# Mutating a minibinder against a bacterial HD domain-containing protein

Target, a bacterial HD domain-containing protein: MSSDYILTYTRVKFYPLEPLREDIKIEDIAHSLSLMTRANGHSSHFYSVAQHSLQCCYEAKSRAYSERVQLGCLLHDASESYISDLTRPVKRNLPQYSMIEERLQRVIYERFGLGDLTEDEQKQIENVDDTLLHYEFEAMMDYLIFETPPEKSMKKHDFAQRDFASVEQEFLTVFMQLTGSHK

Starting binder: MYEELREKNRKAMDMFLGLESASKEEVREFAKLQKEISKLALKMVEEGATDEEKDYIYYQLVFNLKNVKYEFYKDVLSKEEIQNYIKKLEKVR

The predicted pose of the binder on its target:
């Protein structure tokens, strides 16, 4: 079987092993992530990757991080919309998967103007993600994933289960605000 | 040249999925294909690659040269040859 593709929500034939910038559509990302659960579904209720991405974006905003960092937070898990995610023990034993994931995330960032994120900007995104991970696990798993708590959240976050279409629309709205893609 | 480059790269990436369990001969064929791809990419850059072509070379081909394990290249390409390709090709960005 030749190079395989997946068919996206907007009907793009997407080739995970040959990600092209022009094949990346924000509508596909928003739709897919709003239907994908965090923590492989082990949390107390449905909480989507899109919800997590929104909370990271809002935390970055509350920290007065740049709009570039806010967009980076919104999109930091966007590769999962195309290739899913694997648990760390599985992923670390599949180096080809990690390479595919890394290339795809870089192409996604380039597609949306973030191909030149600095080391400091990347650290800010990672710190925000760690903060949200800590509070998400505490709230939905009753578990402290970090022995020493990461930077305290600047915003009170809502981890409730939400309507899928509402989350998808909010993701798109925030994206358009951050990129100037509104009318 | 761009269509040929993409066809070769798609074939190489299909081979890439199986490299950890591939025969020595299959690994060598992958490396030979990567060398062909690198030479073709250099020719495209020298002749004036478009922005789309430069983007492809950077994110697909230079990325592969930097991130695929050297053990999959070693029977065909030395580390020095790989670094020379990377150096010449990454300037498209």
């Amino acid at each position: 079987m030749s190079s395989d593709y997946i068919l996206t929500y907007t009907r793009v034939k997407f080739y995970p092993l040959e990600p092209l910038r022009e094949d990346i559509k924000i509508e596909d990302i928003a739709h897919s992530l709003s239907l994908m659960t965090r923590a492989n579904g082990h949390s107390s209720h449905f909480y989507s990757v899109a919800q997590h991405s929104l909370q990271c974006c809002y935390e970055a905003k509350s920290r007065a991080y740049s709009e570039r960092v806010q967009l980076g937070c919104l999109l930091h898990d966007a590769s999962e919309s195309y290739i899913s995610d694997l648990t760390r023990p599985v992923k670390r034993n599949l180096p080809q998967y990690s390479m595919i994931e890394e290339r795809l995330q870089r192409v996604i960032y380039e597609r949306f103007g973030l191909g030149d994120l600095t080391e400091d900007e990347q650290k800010q995104i990672e710190n925000v993600d760690d903060t949200l991970l800590h509070y998400e696990f505490e709230a939905m798993m009753d578990y402290l994933i970090f022995e020493t708590p990461p930077e305290k959240s600047m915003k009170k976050h809502d981890f409730a289960q939400r309507d899928f279409a509402s989350v998808e629309q909010e993701f798109l709205t925030v994206f358009m605000q951050l990129t100037g893609s509104h009318k | 040249m761009y269509e040929e480059l993409r066809e070769k790269n798609r074939k190489a990436m299909d081979m890439f999925l199986g490299l950890e369990s591939a025969s020595k001969e299959e690994v060598r064929e992958f490396a030979k294909l990567q060398k062909e791809i690198s030479k073709l990419a250099l020719k495209m850059v020298e002749e004036g690659a478009t922005d789309e072509e430069k983007d492809y070379i950077y994110y697909q081909l230079v990325f592969n040269l930097k991130n695929v394990k050297y053990e999959f290249y070693k029977d065909v390409l030395s580390k020095e040859e790989i670094q020379n390709y990377i150096k010449k090709l990454e300037k498209v960005r």

All structures and binding outcomes here are computer predictions, not measurements.

## L17V/E20H/N64W/F72H

L17V/E20H/N64W/F72H is predicted to bind far worse than the starting design, which remains the running best. Beforehand, binder Asn64 in helix 3 rests against target Met99 and hydrogen-bonds to target Arg103. Binder Leu17 meets the target's own Leu17, while binder Glu20 and Phe72 only graze the surface. Tryptophan may be too bulky at position 64, but the mutant has no reliable bound structure to confirm this.

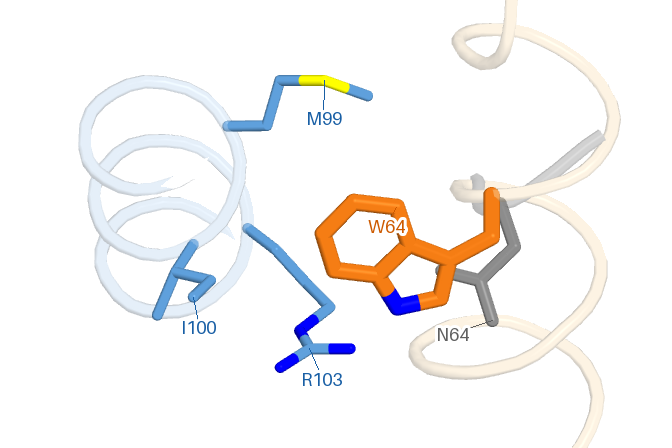
N64W, with the old side chain gray, the new one orange, and target Met99, Ile100 and Arg103 blue. Throughout, dashed lines are the polar contacts of just the one model drawn; the text follows the consensus of the predictions, so the two can differ.

## L17S/F72M

L17S/F72M also scores far below the start, and its placement is uncertain. Serine may cost helix 1 its hydrophobic contact with target Leu17, although the helix 4 mutation could contribute.

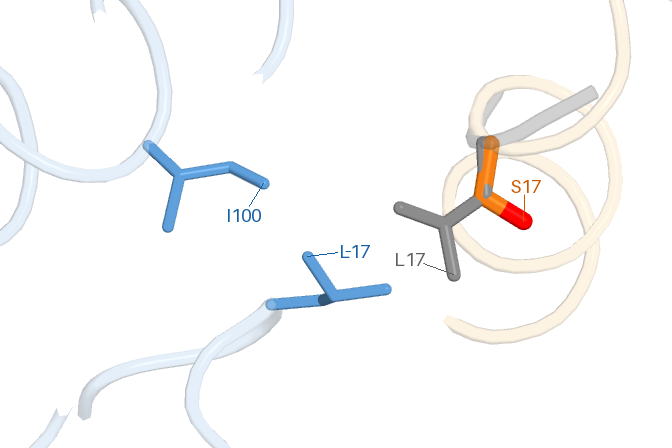
L17S, overlaid on the earlier pose, near target Leu17 and Ile100.

## N9F/Y59F

N9F/Y59F is predicted to improve binding and becomes the running best. In helix 1, binder Asn9 has no lasting contact, whereas Phe9 lies against target Glu18. In helix 3, binder Phe59 gives up tyrosine's hydrogen bond to target Glu110 but keeps its packing against target Arg106, Val107 and Glu110. Binder Glu20 also settles against target Pro95. Added packing plausibly outweighs the lost hydrogen bond, since even charged side chains offer carbon atoms for a ring to cover.

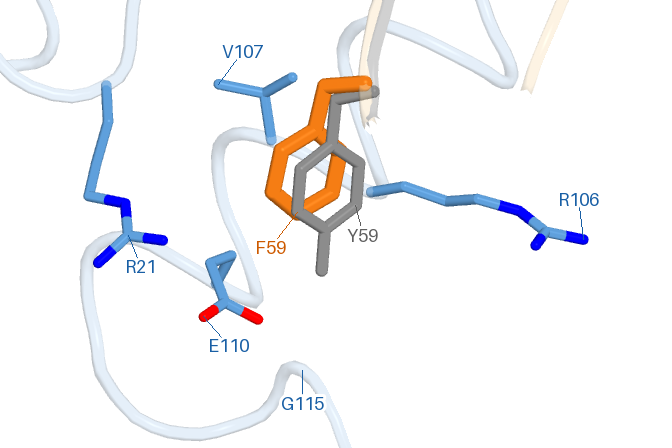
Y59F near target Arg106, Val107 and Glu110.

## L19A/Y56F/N67D/V68P

L19A/Y56F/N67D/V68P brings a large predicted loss, with no dependable complex. Binder Tyr56 loses the hydroxyl that bonds to target Glu18, and binder Asn67 and Val68, both against target Met99, become charged and rigid, respectively. Any of these could matter, perhaps more than shortening the binder's peripheral Leu19.

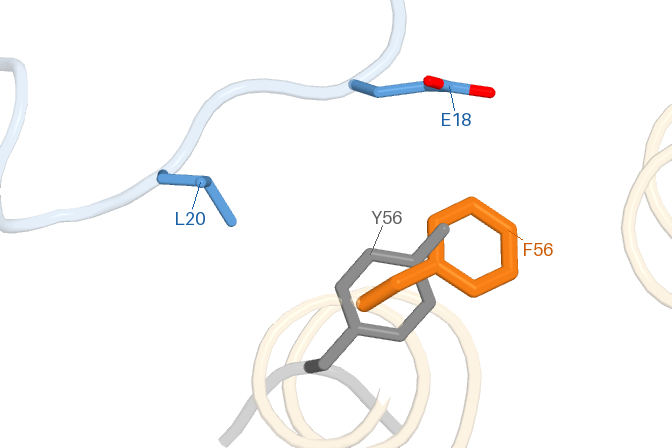
Y56F beside target Glu18 and Leu20.

## D14T/Q60W

D14T/Q60W is strongly disfavored by the calculation, which cannot place it confidently. Binder Asp14 has no stable contact in the running best, but binder Gln60 in helix 3 hydrogen-bonds to the backbone of target Pro19. Tryptophan may not fit there.

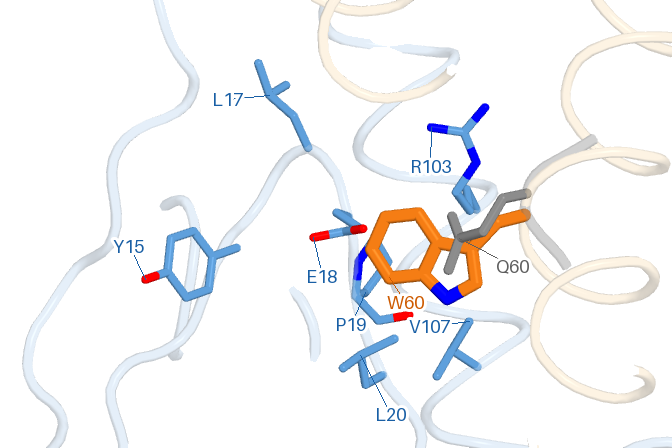
Q60W, overlaid on the earlier pose, among target residues including Glu18, Pro19 and Arg103.

## R10L/L17M

R10L/L17M is predicted to impair binding severely, leaving its geometry unresolved. Leucine cannot replace the salt bridge from binder Arg10 to target Glu18, a likely cost, and methionine may fit differently against target Leu17.

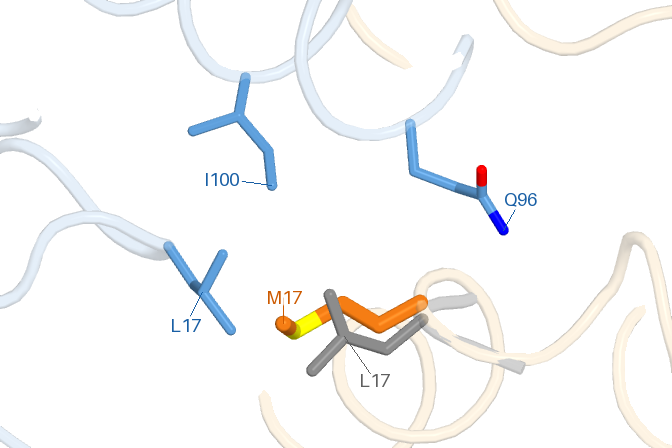
L17M, overlaid on the earlier pose, near target Leu17, Gln96 and Ile100.

## R6K/F63Q

R6K/F63Q scores far below the running best and lacks a trustworthy pose. Binder Phe63 in helix 3 normally covers target Met99, Glu102, Arg103 and Arg106, a broad patch that polar glutamine probably fills poorly. Lysine keeps the charge of binder Arg6 but may bridge less well to target Glu18.

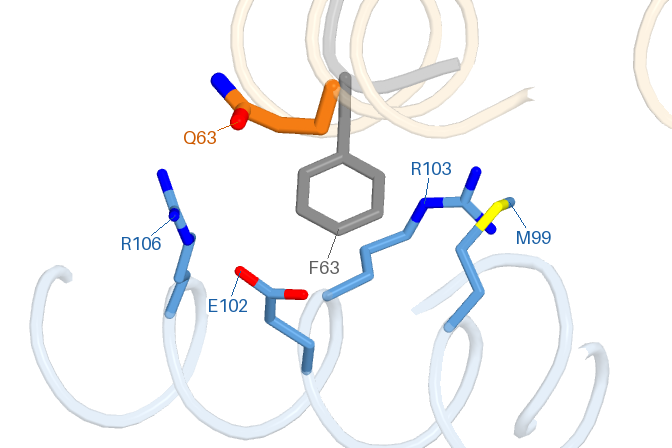
F63Q, overlaid on the earlier pose, with target Met99, Glu102, Arg103 and Arg106.

## R10K/D14K/E52K/Y56Q

With R10K/D14K/E52K/Y56Q the predicted loss is large, and the bound arrangement is unclear. Binder Arg10 and Tyr56 both hold target Glu18, so replacing them together may undo that grip. This could mask any benefit from reversing the charge of binder Glu52, near target Glu22. Binder Asp14 has no lasting contact to lose.

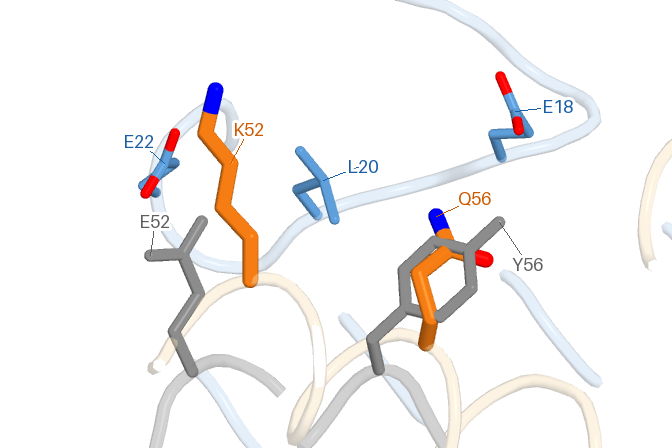
Y56Q and E52K near target Glu18, Leu20 and Glu22.

## E52K/Q60H

E52K/Q60H gives a predicted gain and is carried forward. Binder Glu52 in helix 3 sits near the like charge of target Glu22, and lysine turns that pairing into a salt bridge. Binder His60 keeps the hydrogen bond to the target's Pro19 backbone and adds packing against target Glu18 and Pro19. Binder Asp14 also gains a hydrogen bond to target Ser2. Either mutation, or both, may be responsible.

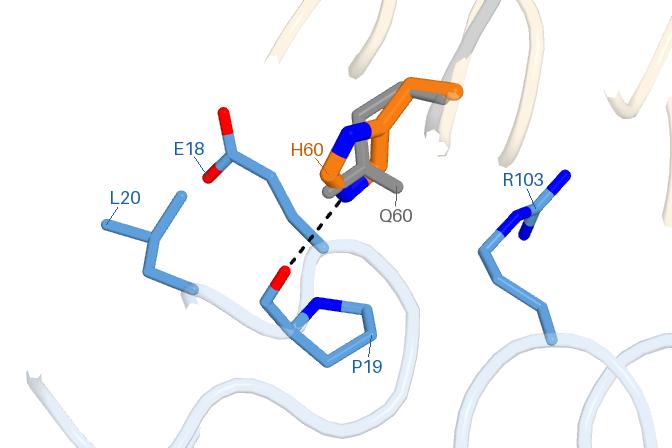
Q60H with target Glu18, Pro19, Leu20 and Arg103.

## F16M/F63Y

F16M/F63Y is predicted to bind much worse. Binder Phe16 spans target Gln96 and Met99, but methionine reaches only the latter. Binder Tyr63 hydrogen-bonds to target Glu102 instead of packing against it, and also bonds to the target's Met99 backbone, while binder Asp14 releases target Ser2. The new bonds may not repay the lost packing and the cost of stripping water from a hydroxyl.

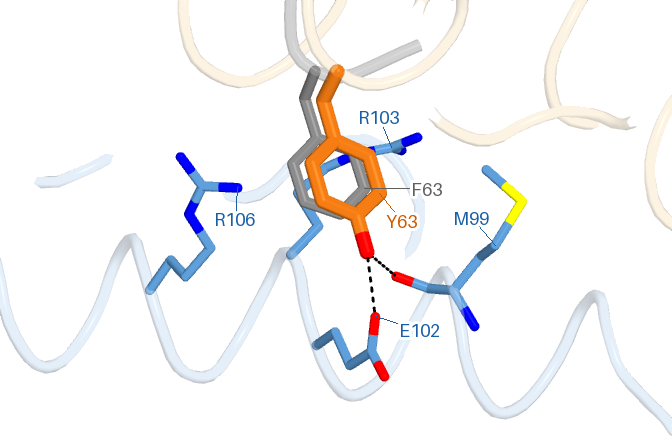
F63Y with target Met99, Glu102, Arg103 and Arg106.

## D14R/L19I/N64D

D14R/L19I/N64D scores above the running best and replaces it. Binder Asp64 forms a salt bridge with target Arg103, where asparagine offers only a hydrogen bond. Binder Arg14 gives up the contacts with target Ser2, and loop residue 19 still only brushes target Gln96. Binder Met13 shifts from target Arg103 to Ile100. The new charge pair is a plausible cause, though it is not tested alone.

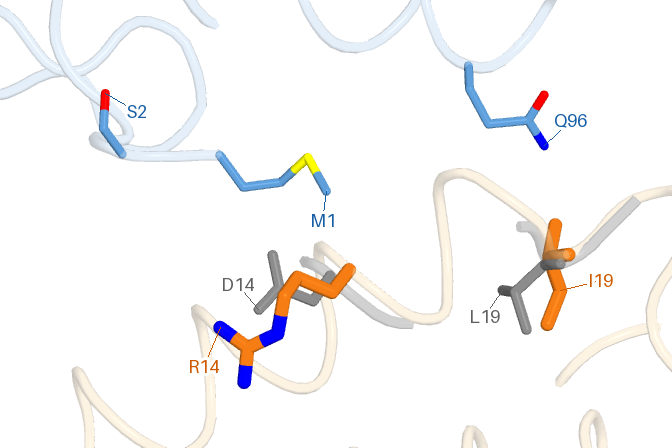
D14R and L19I near target Met1, Ser2 and Gln96.

## F16L/D64N

F16L/D64N is predicted to impair binding. Binder position 64 falls back from a salt bridge to a hydrogen bond with target Arg103, and binder Met13 shifts back too. This fits a preference for aspartate, but binder Leu16, though still against target Gln96 and Met99, may also cover them less well than a ring.

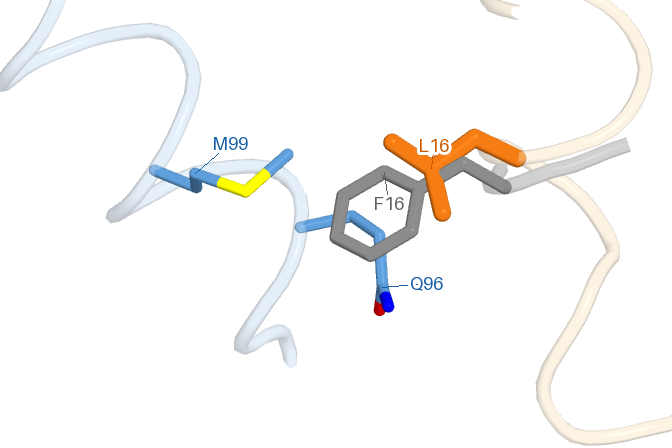
F16L beside target Gln96 and Met99.

## A12L/Y58W

A12L/Y58W leaves predicted binding essentially unchanged and is not kept. Neither position, in binder helices 1 and 3, holds a target contact before or after. Binder Leu17, Ile19 and Glu20 pick up contacts, to no evident benefit.

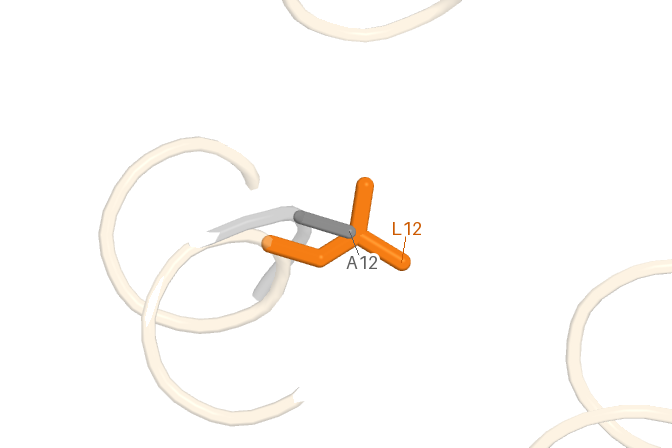
A12L, with no target residue near enough to show.

## R6Y/Y56R

R6Y/Y56R is heavily disfavored by the calculation, and no reliable complex emerges. Both mutations replace partners of target Glu18. Tyrosine lacks the charge of binder Arg6, and arginine probably cannot reproduce the packing of binder Tyr56 against target Glu18 and Leu20.

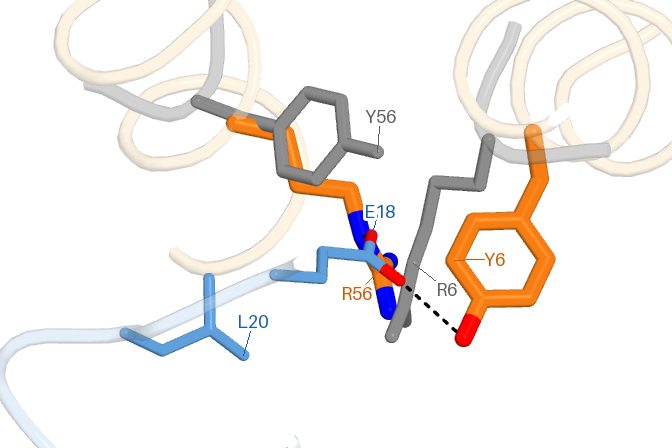
Y56R and R6Y near target Glu18 and Leu20.

## K39E/Y58W/L61V/K87E

K39E/Y58W/L61V/K87E is predicted to bind better, and all four mutations are carried forward. These positions, in binder helices 2, 3 and 5, have no persistent target partner before or after, so the contacts do not explain the gain.

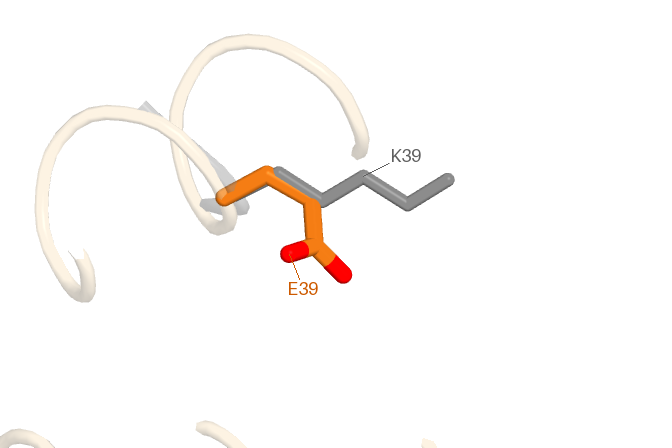
K39E, with no target residue near enough to show.

## F9Y/V68P/E87K

F9Y/V68P/E87K scores far below the running best. Binder Phe9 now lies against both target Glu18 and Arg103, and tyrosine trades the latter packing for a hydrogen bond. Binder Pro68, in a loop, loses valine's contact with target Met99, although binder Met13 gains one. Binder position 87 stays out of contact. Lost packing may be to blame, but the shares cannot be separated.

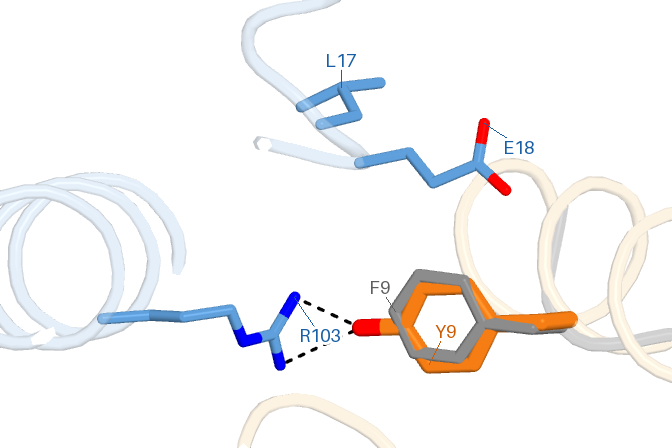
F9Y with target Leu17, Glu18 and Arg103.

## R6N/F16T/L17Y/E20I

R6N/F16T/L17Y/E20I brings a large predicted loss and an uncertain placement. Asparagine cannot keep the salt bridge from binder Arg6 to target Glu18, and threonine removes the ring covering target Gln96 and Met99. Binder Leu17 and Glu20 only skim the target beforehand, but their replacements could also contribute.

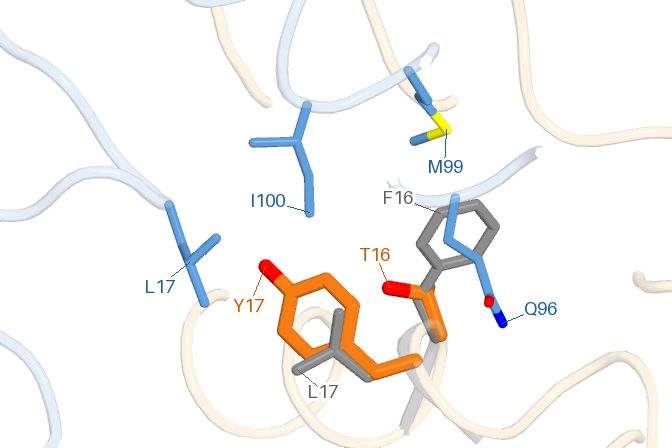
L17Y and F16T near target Leu17, Gln96, Met99 and Ile100.

## The design with N9F/D14R/L19I/K39E/E52K/Y58W/Y59F/Q60H/L61V/N64D/K87E

The overall best design, predicted to bind far better than the start: MYEELREKFRKAMRMFLGIESASKEEVREFAKLQKEISELALKMVEEGATDKEKDYIWFHVVFDLKNVKYEFYKDVLSKEEIQNYIEKLEKVR

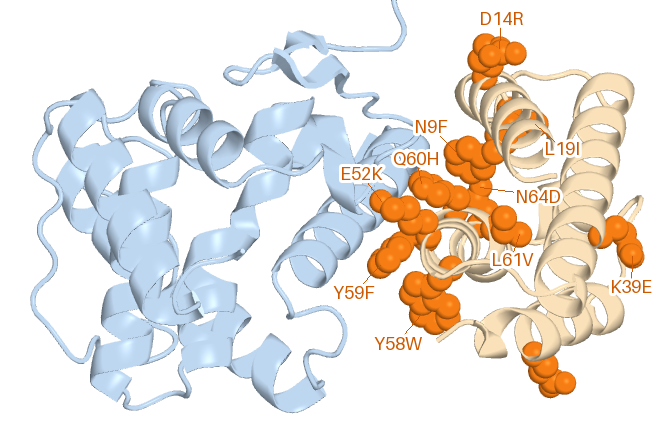
The final complex, with the target pale blue, the binder pale orange and the mutated side chains as orange spheres.

The predictions favor a binder whose helices 1 and 3 surround target Glu18. Binder Arg6 and Arg10 supply salt bridges, Tyr56 a hydrogen bond, and Phe9 and His60 packing, with His60 also bonding to the target's Pro19 backbone.

Along the target helix from Gln96 to Glu110, they favor nonpolar rings at binder positions 16, 59 and 63, supported by binder Met13 and Val68, and an aspartate at binder position 64 facing target Arg103. Binder Lys52 is also retained, although its salt bridge is not among the final contacts.

The calculation disfavors mutants that replace binder Arg6, Arg10 or Tyr56, remove the ring at 16, add a hydroxyl at 9 or 63, or put tryptophan at 60 or 64 or proline at 68. Every mutant replacing binder Leu17 also scores far lower. Because all mutations come in groups, these preferences at single positions remain inferences.